The target is the C-terminal domain-containing protein of a TetR/AcrR family transcriptional regulator from an unclassified Streptomyces. Its site combines helices and loops, with a hydrophobic patch bordered by polar side chains. Every structure and binding effect here is inferred by computation, not observed.

Target sequence: MSSNAGRAGFPPAFAARGLGRSPGSRREAGQGPVPADWREALEHAARRLRAVYSRHPWVAQAMASFTRPIVSANVMRYTEWVLRALGDTGLTPYQMIHTHLVRFAYVQGVAMAAELETQAQQDTGMSDEEWMARNEPQFDVITATGNYPLLNTLFTQAPFDLDLETLFEFGLARTLDGFAMMIAETSA

Starting 66-residue minibinder: MKIIINLKNINLSEEDKKELMELVREFAKRAKGVTEDQVKGLVRFLLEVYFDVESDEDDVKVTIEE

Folding the sequences together gives this model.
Amino acid sequence: MSSNAGRAGFPPAFAARGLGRSPGSRREAGQGPVPADWREALEHAARRLRAVYSRHPWVAQAMASFTRPIVSANVMRYTEWVLRALGDTGLTPYQMIHTHLVRFAYVQGVAMAAELETQAQQDTGMSDEEWMARNEPQFDVITATGNYPLLNTLFTQAPFDLDLETLFEFGLARTLDGFAMMIAETSA
Amino acid sequence: MKIIINLKNINLSEEDKKELMELVREFAKRAKGVTEDQVKGLVRFLLEVYFDVESDEDDVKVTIEE
Repeated sequence: MSSNAGRAGFPPAFAARGLGRSPGSRREAGQGPVPADWREALEHAARRLRAVYSRHPWVAQAMASFTRPIVSANVMRYTEWVLRALGDTGLTPYQMIHTHLVRFAYVQGVAMAAELETQAQQDTGMSDEEWMARNEPQFDVITATGNYPLLNTLFTQAPFDLDLETLFEFGLARTLDGFAMMIAETSA
Repeated sequence: MKIIINLKNINLSEEDKKELMELVREFAKRAKGVTEDQVKGLVRFLLEVYFDVESDEDDVKVTIEE
């Protein structure tokens, strides 16, 4: 089942669309050759999309409508390019579009959380670390009951580190693992 | 509400300009209480993600008129 997924290029006009004089402008799925592996292509696209969201606060919240698609040539070109990255996986187009949408929704959800955390810091004047430190006595009371042994293990045996970057990479890997399982099933 | 987008040093076809305006109107309509800075960020996001165009902060100016 291996094939050169995503090497089928978009038309040259797509690759030259930007300023015309800015080769190497950030292009999500359209910049240069698509990685040969579908997983690398989707990882790259996901990480780039997250980076763009982080530079433009509020936009992740504005983009939260999956069931009312906007008909647009450039949005369709972007979507088609992502589907072509899955083109040699054996997935049906129906499976491909859901794969794209799930990945897109995952990135947007993490980006929304980051936007809301920024707002919380502005509203309270506290970082999330400062908030956690102020609430440590309440957490200590609850964990001391012994009623939550798995949470106790997290809090007492290793530094607890739940930041959004770590969460993003964990969830991306798990999401792509699910896609890999689906792809392997179509190969069987 | 009327949204005016001024693009400096950004070369889009007339078709792409029309499409950009349509996208901005649709997303801004779905959001409530948009500001000029929010729409500017939306414009720059759409350019980078869907139109493959990077922009400097000063390349995009947004004016919202009632």

At the start, the binder's first helix lies along target I70 to V75, while its second covers target L49, V52, V59, M63 and Y78. Edits always refer to binder residues.

## Round 1

Problem: Do F27->S and Q38->I bring about stronger binding than the starting design has?

Solution: No, predicted binding weakens, and both are dropped. F27 in the first helix rests against target M63 and I70, whereas little serine only grazes I70. In the second helix, I38 keeps little of glutamine's contact with target W58. The binder shifts and its A31 and V34 also leave W58, so lost nonpolar contact is a plausible cause.

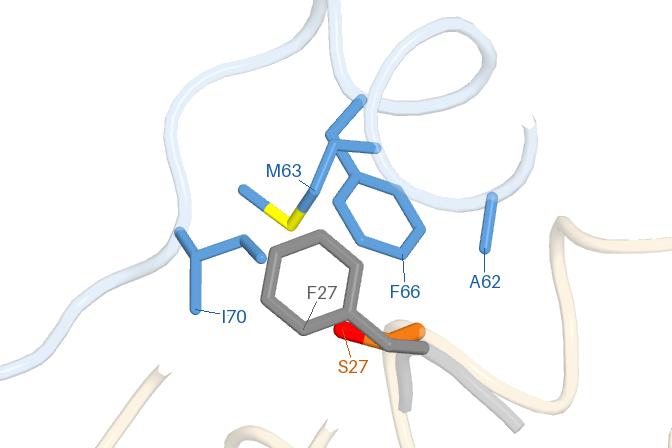
F27->S near target M63 and I70, with the old side chain gray, the new one orange and target residues blue. These views use one predicted model apiece and draw its polar contacts as dashes; the discussion ignores those that don't recur across predictions.

## Round 2

Problem: Give me a call on Y50->F with S55->T: keep, cut, or indifferent?

Solution: Keep; modelled binding improves, making this the current lead. Without its hydroxyl, the second-helix ring at 50 retains target V75 and Y78 and trades N74 for F104, greasy surroundings that may suit phenylalanine better. Loop residue T55 merely brushes target G24. The binder also repositions, so neither edit earns sole credit.

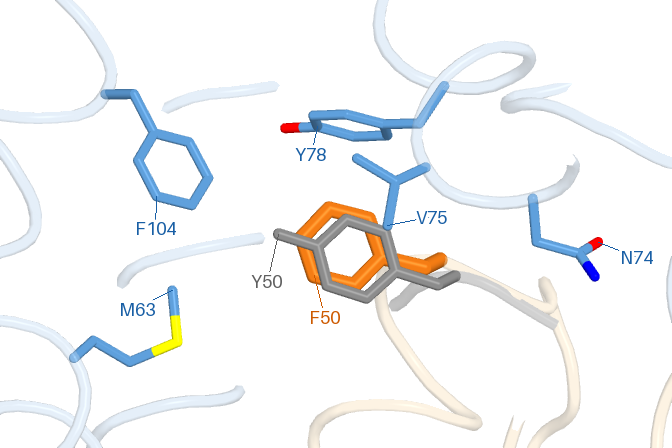
Y50->F among target N74, V75, Y78 and F104.

## Round 3

Problem: How would E19->D and F45->W change the binder's engagement with the target?

Solution: They strengthen predicted engagement, and both carry forward. In the second helix, tryptophan keeps phenylalanine's contacts with target L49, V52, Y53, V59 and M63, and its larger ring reaches H56 and F104. In the first helix, the shorter D19 gives up target A73 but still hydrogen-bonds to S72 and N74. Either change could contribute.

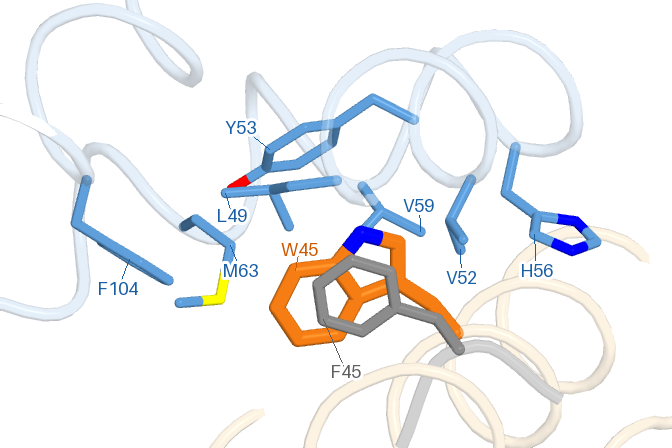
F45->W beside target Y53, H56, M63 and F104.

## Round 4

Problem: Is the variant with W45->F and D52->G expected to keep, gain or lose binding?

Solution: It is likely to keep it, and the current lead stays. F45 loses target F104 but holds the rest of the patch. Glycine in the loop at 52 forfeits salt bridges to target R21 and R48. Neither loss shows in the outcome, which suggests phenylalanine is adequate and these bridges are dispensable.

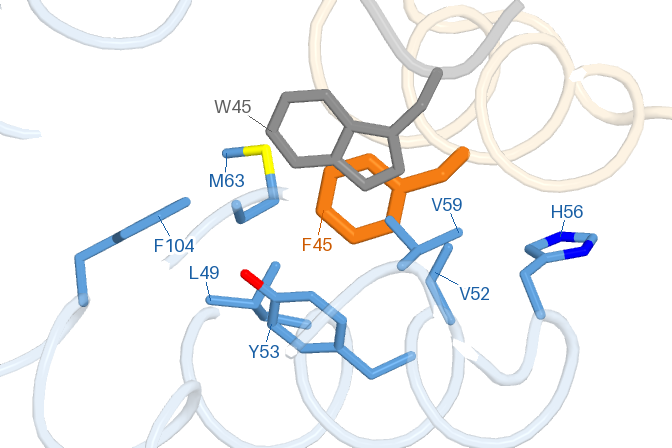
W45->F beside target L49, V52, M63 and F104.

## Round 5

Problem: Could you tell me whether N11->T, F27->K, A31->F and V53->I are likely to hurt the interaction?

Solution: No, they are predicted to help, and this becomes the current lead. K27 gives up target F66, stays against M63 and hydrogen-bonds to the S65 backbone. Loop residue F31 spans target W58 and A62, where alanine reached only W58. I53 settles along target G24, S25 and R26, a loop that valine scarcely met, while position 11 remains marginal. Fuller coverage may explain the gain, though no edit is isolated.

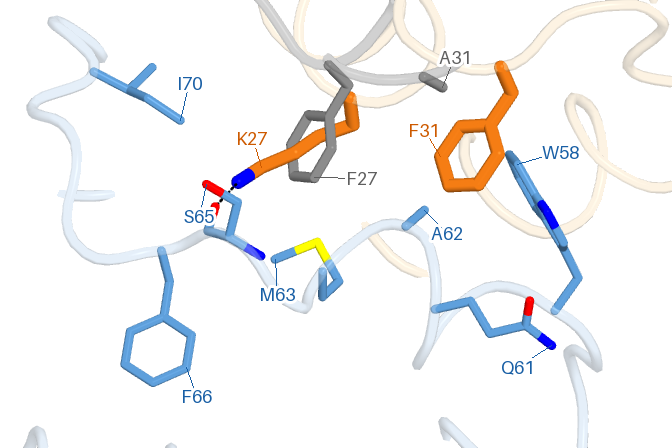
F27->K and A31->F near target W58, A62, M63 and S65.

## Round 6

Problem: Real talk, are D19->E, K27->R, F31->M and F51->Y bad news for binding?

Solution: Yes, computed binding suffers, so all are discarded. E19 preserves the hydrogen bonds to target S72 and N74. However, R27 misses the target S65 backbone, M31 loses target A62, and Y51, ending the second helix, lacks the backbone hydrogen bond to target R26. These conservative swaps may add up to a looser fit.

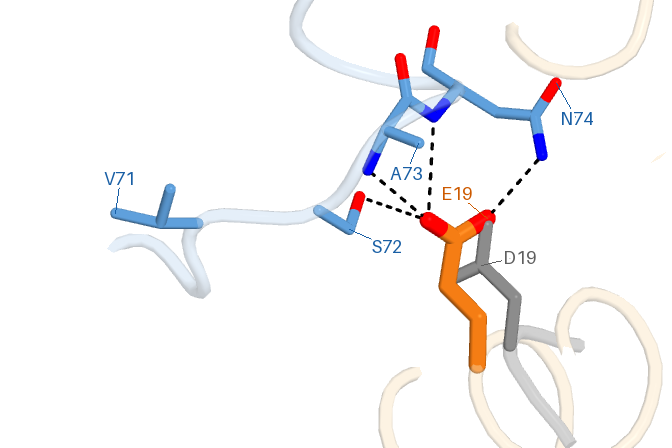
D19->E beside target S72, A73 and N74.

## Round 7

Problem: Do F51->D and D52->N bring about stronger binding than the current lead has?

Solution: No, predicted binding weakens, and the pair is dropped. F51 leans on target N74; aspartate adds a hydrogen bond there and a salt bridge to target R77. Neutral N52 loses the bridges to target R27 and R48. The binder shifts, breaking its bonds from D16 to target N74 and D19 to target S72, which may outweigh the new polar pairs.

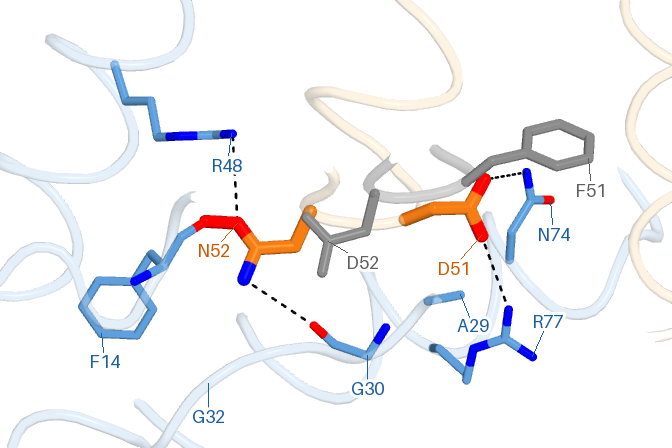
F51->D and D52->N near target G30, R48, N74 and R77.

## Round 8

Problem: What is the call on D52->G with D56->E: keep, cut, or indifferent?

Solution: Indifferent; modelled binding is flat, and the current lead stands. G52 surrenders the salt bridges to target R27 and R48 as the binder moves. Loop position 56 has no lasting contact either way. As in round 4, the charge at 52 appears expendable, perhaps because water competes for exposed ion pairs.

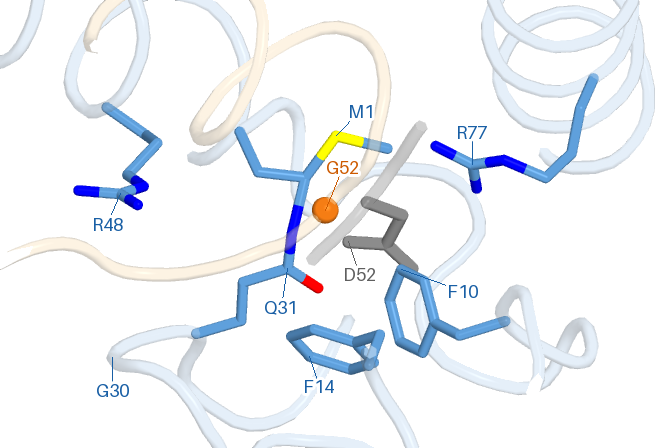
D52->G near target G30, Q31 and R48.

## Round 9

Problem: How would I10->Y, R44->Q, V49->L and F50->A change engagement?

Solution: They greatly weaken predicted engagement, and none is kept. Alanine at 50 abandons target M63, V75, Y78 and F104, retaining only N74. Its neighbor, binder L49, loses target V52. Loop residue Y10 trades target G24 for a hydrogen bond to R21, and Q44 adds one to target H56. Removing the ring from a hydrophobic pocket is the likeliest cause, though it is not tested alone.

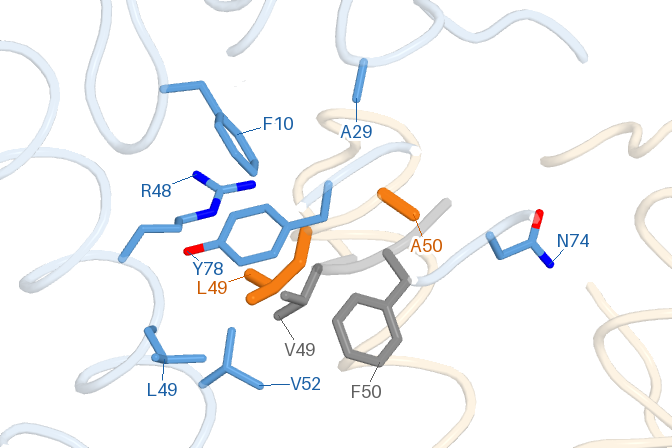
F50->A and V49->L near target L49, V52, N74 and Y78.

## Round 10

Problem: Should the variant with D19->Y and R30->L keep, gain or lose binding?

Solution: It is likely to lose a great deal, so it is set aside. Y19 replaces the hydrogen bonds to target S72 and N74 with contact against I70, S72 and V75, while binder L23 loses the latter two. In the loop, L30 cannot reproduce arginine's hydrogen bond to the target Q61 backbone. Lost polar anchors and crowding could both matter.

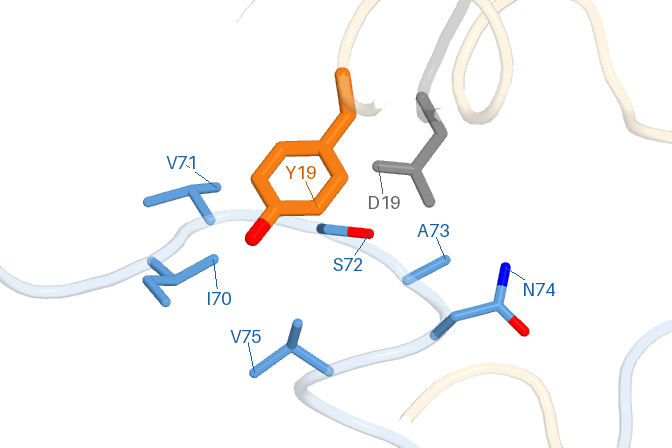
D19->Y beside target I70, S72, N74 and V75.

## Round 11

Problem: Would you let me know whether N9->Q and D16->H are likely to hurt the interaction?

Solution: No, the modelled interaction stays about the same, as does the current lead. In the first helix, H16 exchanges a salt bridge to target R26 for contact with A13 and F14, but still hydrogen-bonds to N74, which may be what matters. Loop position 9 loses only a faint touch on target P23 and G24.

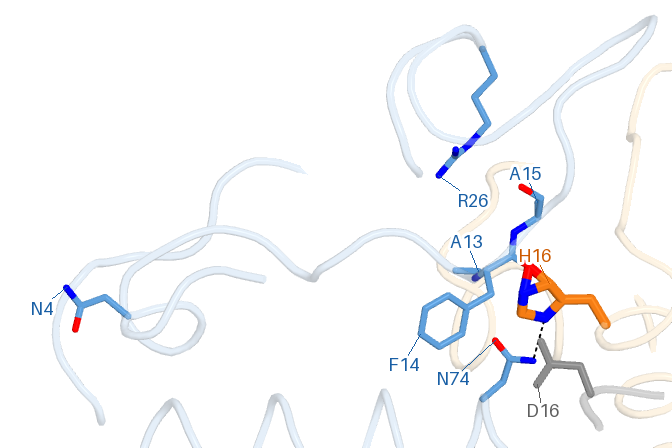
D16->H near target A13, F14, R26 and N74.

## Round 12

Problem: Honestly, are D52->E and I53->Q bad news for binding?

Solution: No, the prediction is neutral, and the current lead remains. The binder shifts, and both new side chains only skim target R26. Gone are D52's salt bridges and I53's fit along target G24 to R26. The contacts do not explain why so much loss is tolerated.

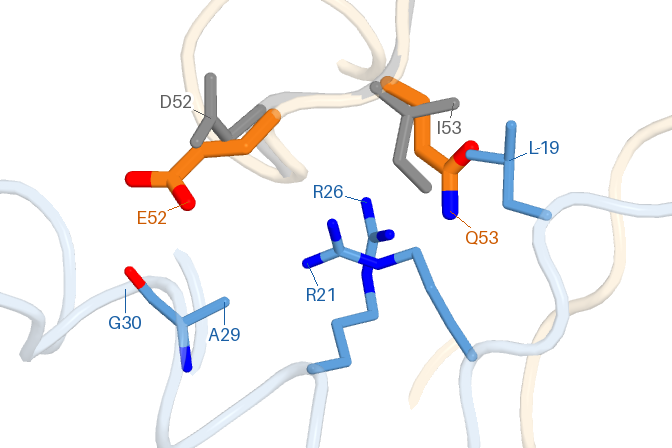
D52->E and I53->Q near target R21, R26 and G30, with the old binder laid onto the new pose.

## Round 13

Problem: Do N9->G, K27->F, Q38->A and D52->E bring about stronger binding?

Solution: No, computed binding weakens, and none carries forward. F27 touches target M63 and I70 but cannot hydrogen-bond to the S65 backbone. A38 leaves target W58, as do binder V34 and L42. G9 makes no contact, and E52 swaps its salt bridges for a touch on target A29. Since 9 and 52 tolerate earlier changes, suspicion falls on 27 and 38.

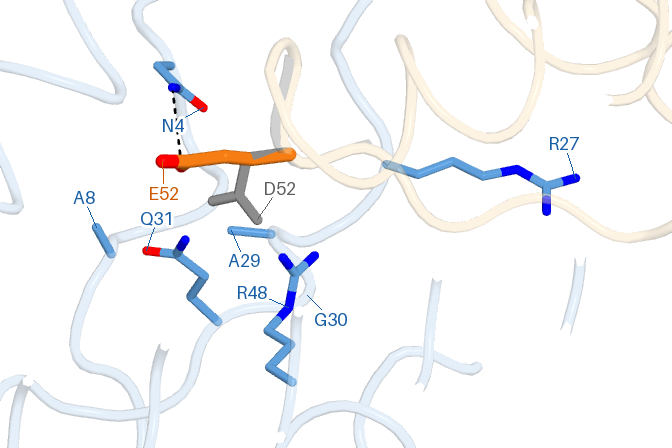
D52->E near target R27, A29, Q31 and R48.

## Round 14

Problem: Keep, cut, or indifferent on N9->R, L23->V, F31->D and L42->Q?

Solution: Cut; predicted binding worsens sharply. In the first helix, the smaller V23 holds target I70 but loses S72 and V75. D31 leaves target W58, and second-helix Q42 moves from target W58 and V59 to M63. R9 finds no partner. Putting polar groups where hydrophobic ones covered W58 probably contributes.

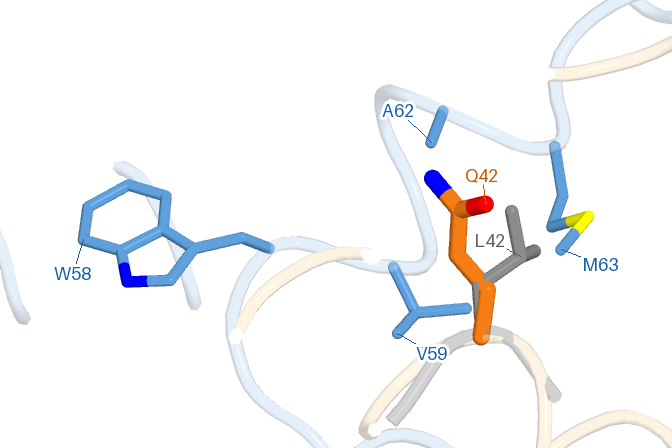
L42->Q near target W58, V59 and M63.

## Round 15

Problem: How would I10->Y and T11->V change engagement?

Solution: They leave predicted engagement about unchanged and are not adopted. Y10 gives up isoleucine's contact with target G24 and just brushes P23; V11 grazes G24 as threonine does. This loop seems peripheral, making I10->Y an unlikely culprit in round 9.

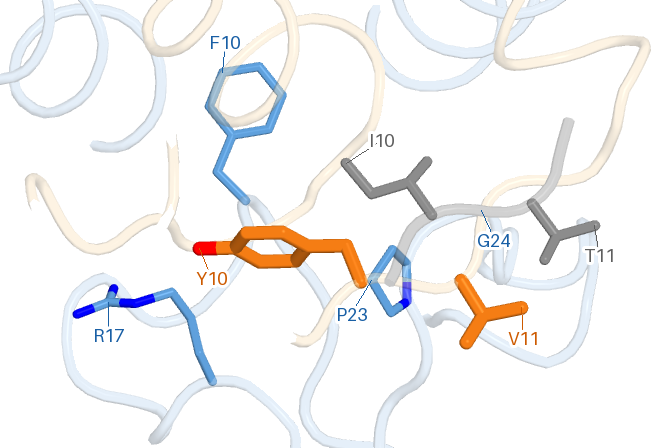
I10->Y and T11->V near target P23 and G24.

## Round 16

Problem: Is the variant with W45->Y and I53->E expected to keep, gain or lose binding?

Solution: It is likely to lose binding, so the current lead stays. Y45 hydrogen-bonds to target Y53 but no longer reaches F104. E53 leaves target G24 to R26, and binder E54 loses target R21. Similar losses are tolerated in rounds 4 and 12, so the cost may lie in burying a hydroxyl or adding a charge.

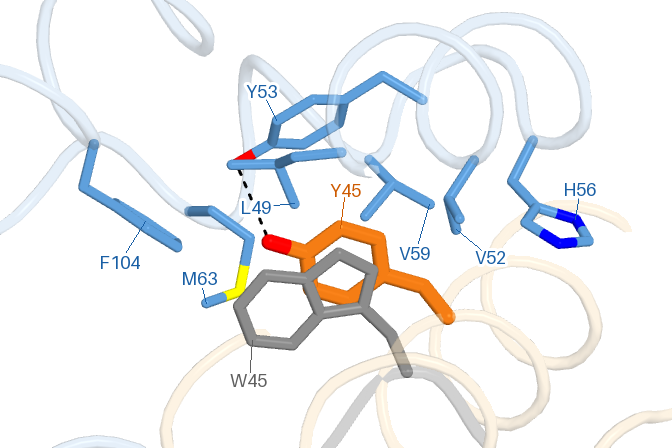
W45->Y among target L49, Y53, M63 and F104.

## What the target wants

The best design comes from round 5 and is predicted to bind far better than the start, with a confidently modelled interface. It carries N11->T, E19->D, F27->K, A31->F, F45->W, Y50->F, V53->I and S55->T.

Final sequence: MKIIINLKNITLSEEDKKDLMELVREKAKRFKGVTEDQVKGLVRWLLEVFFDIETDEDDVKVTIEE

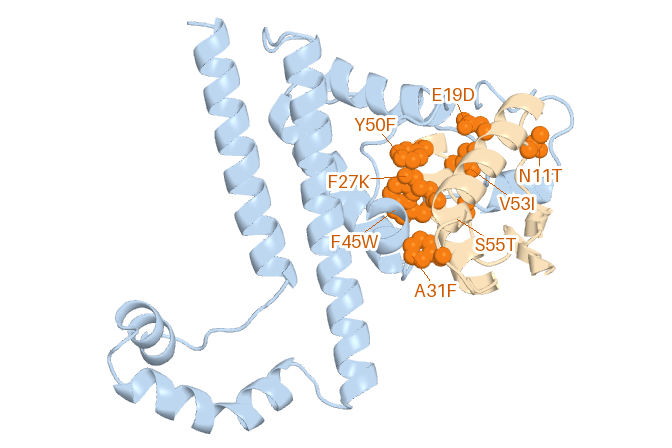
The final complex, with the target pale blue, the binder pale orange and side chains that differ from the start as orange spheres.

Although edits always come in groups, the predictions favor an aromatic core: tryptophan or phenylalanine at binder 45 against target L49, V52, Y53, V59 and M63, and phenylalanine at 50 against target V75, Y78 and F104. They also favor covering target W58 with binder F31, V34, Q38 and L42, and target I70 and V75 with binder L23.

At the edges, they favor hydrogen bonds from binder D19 to target S72 and N74, from binder 16 to target N74, and from binder K27 and R30 to the target backbone at S65 and Q61. Binder positions 9 to 11 and 52 look permissive.

The modelled losses argue against shrinking 23 or 50, placing polar groups at 31 or 42, putting a bulky ring at 19, and replacing F51 or adding a hydroxyl at 45 for the sake of an extra polar contact.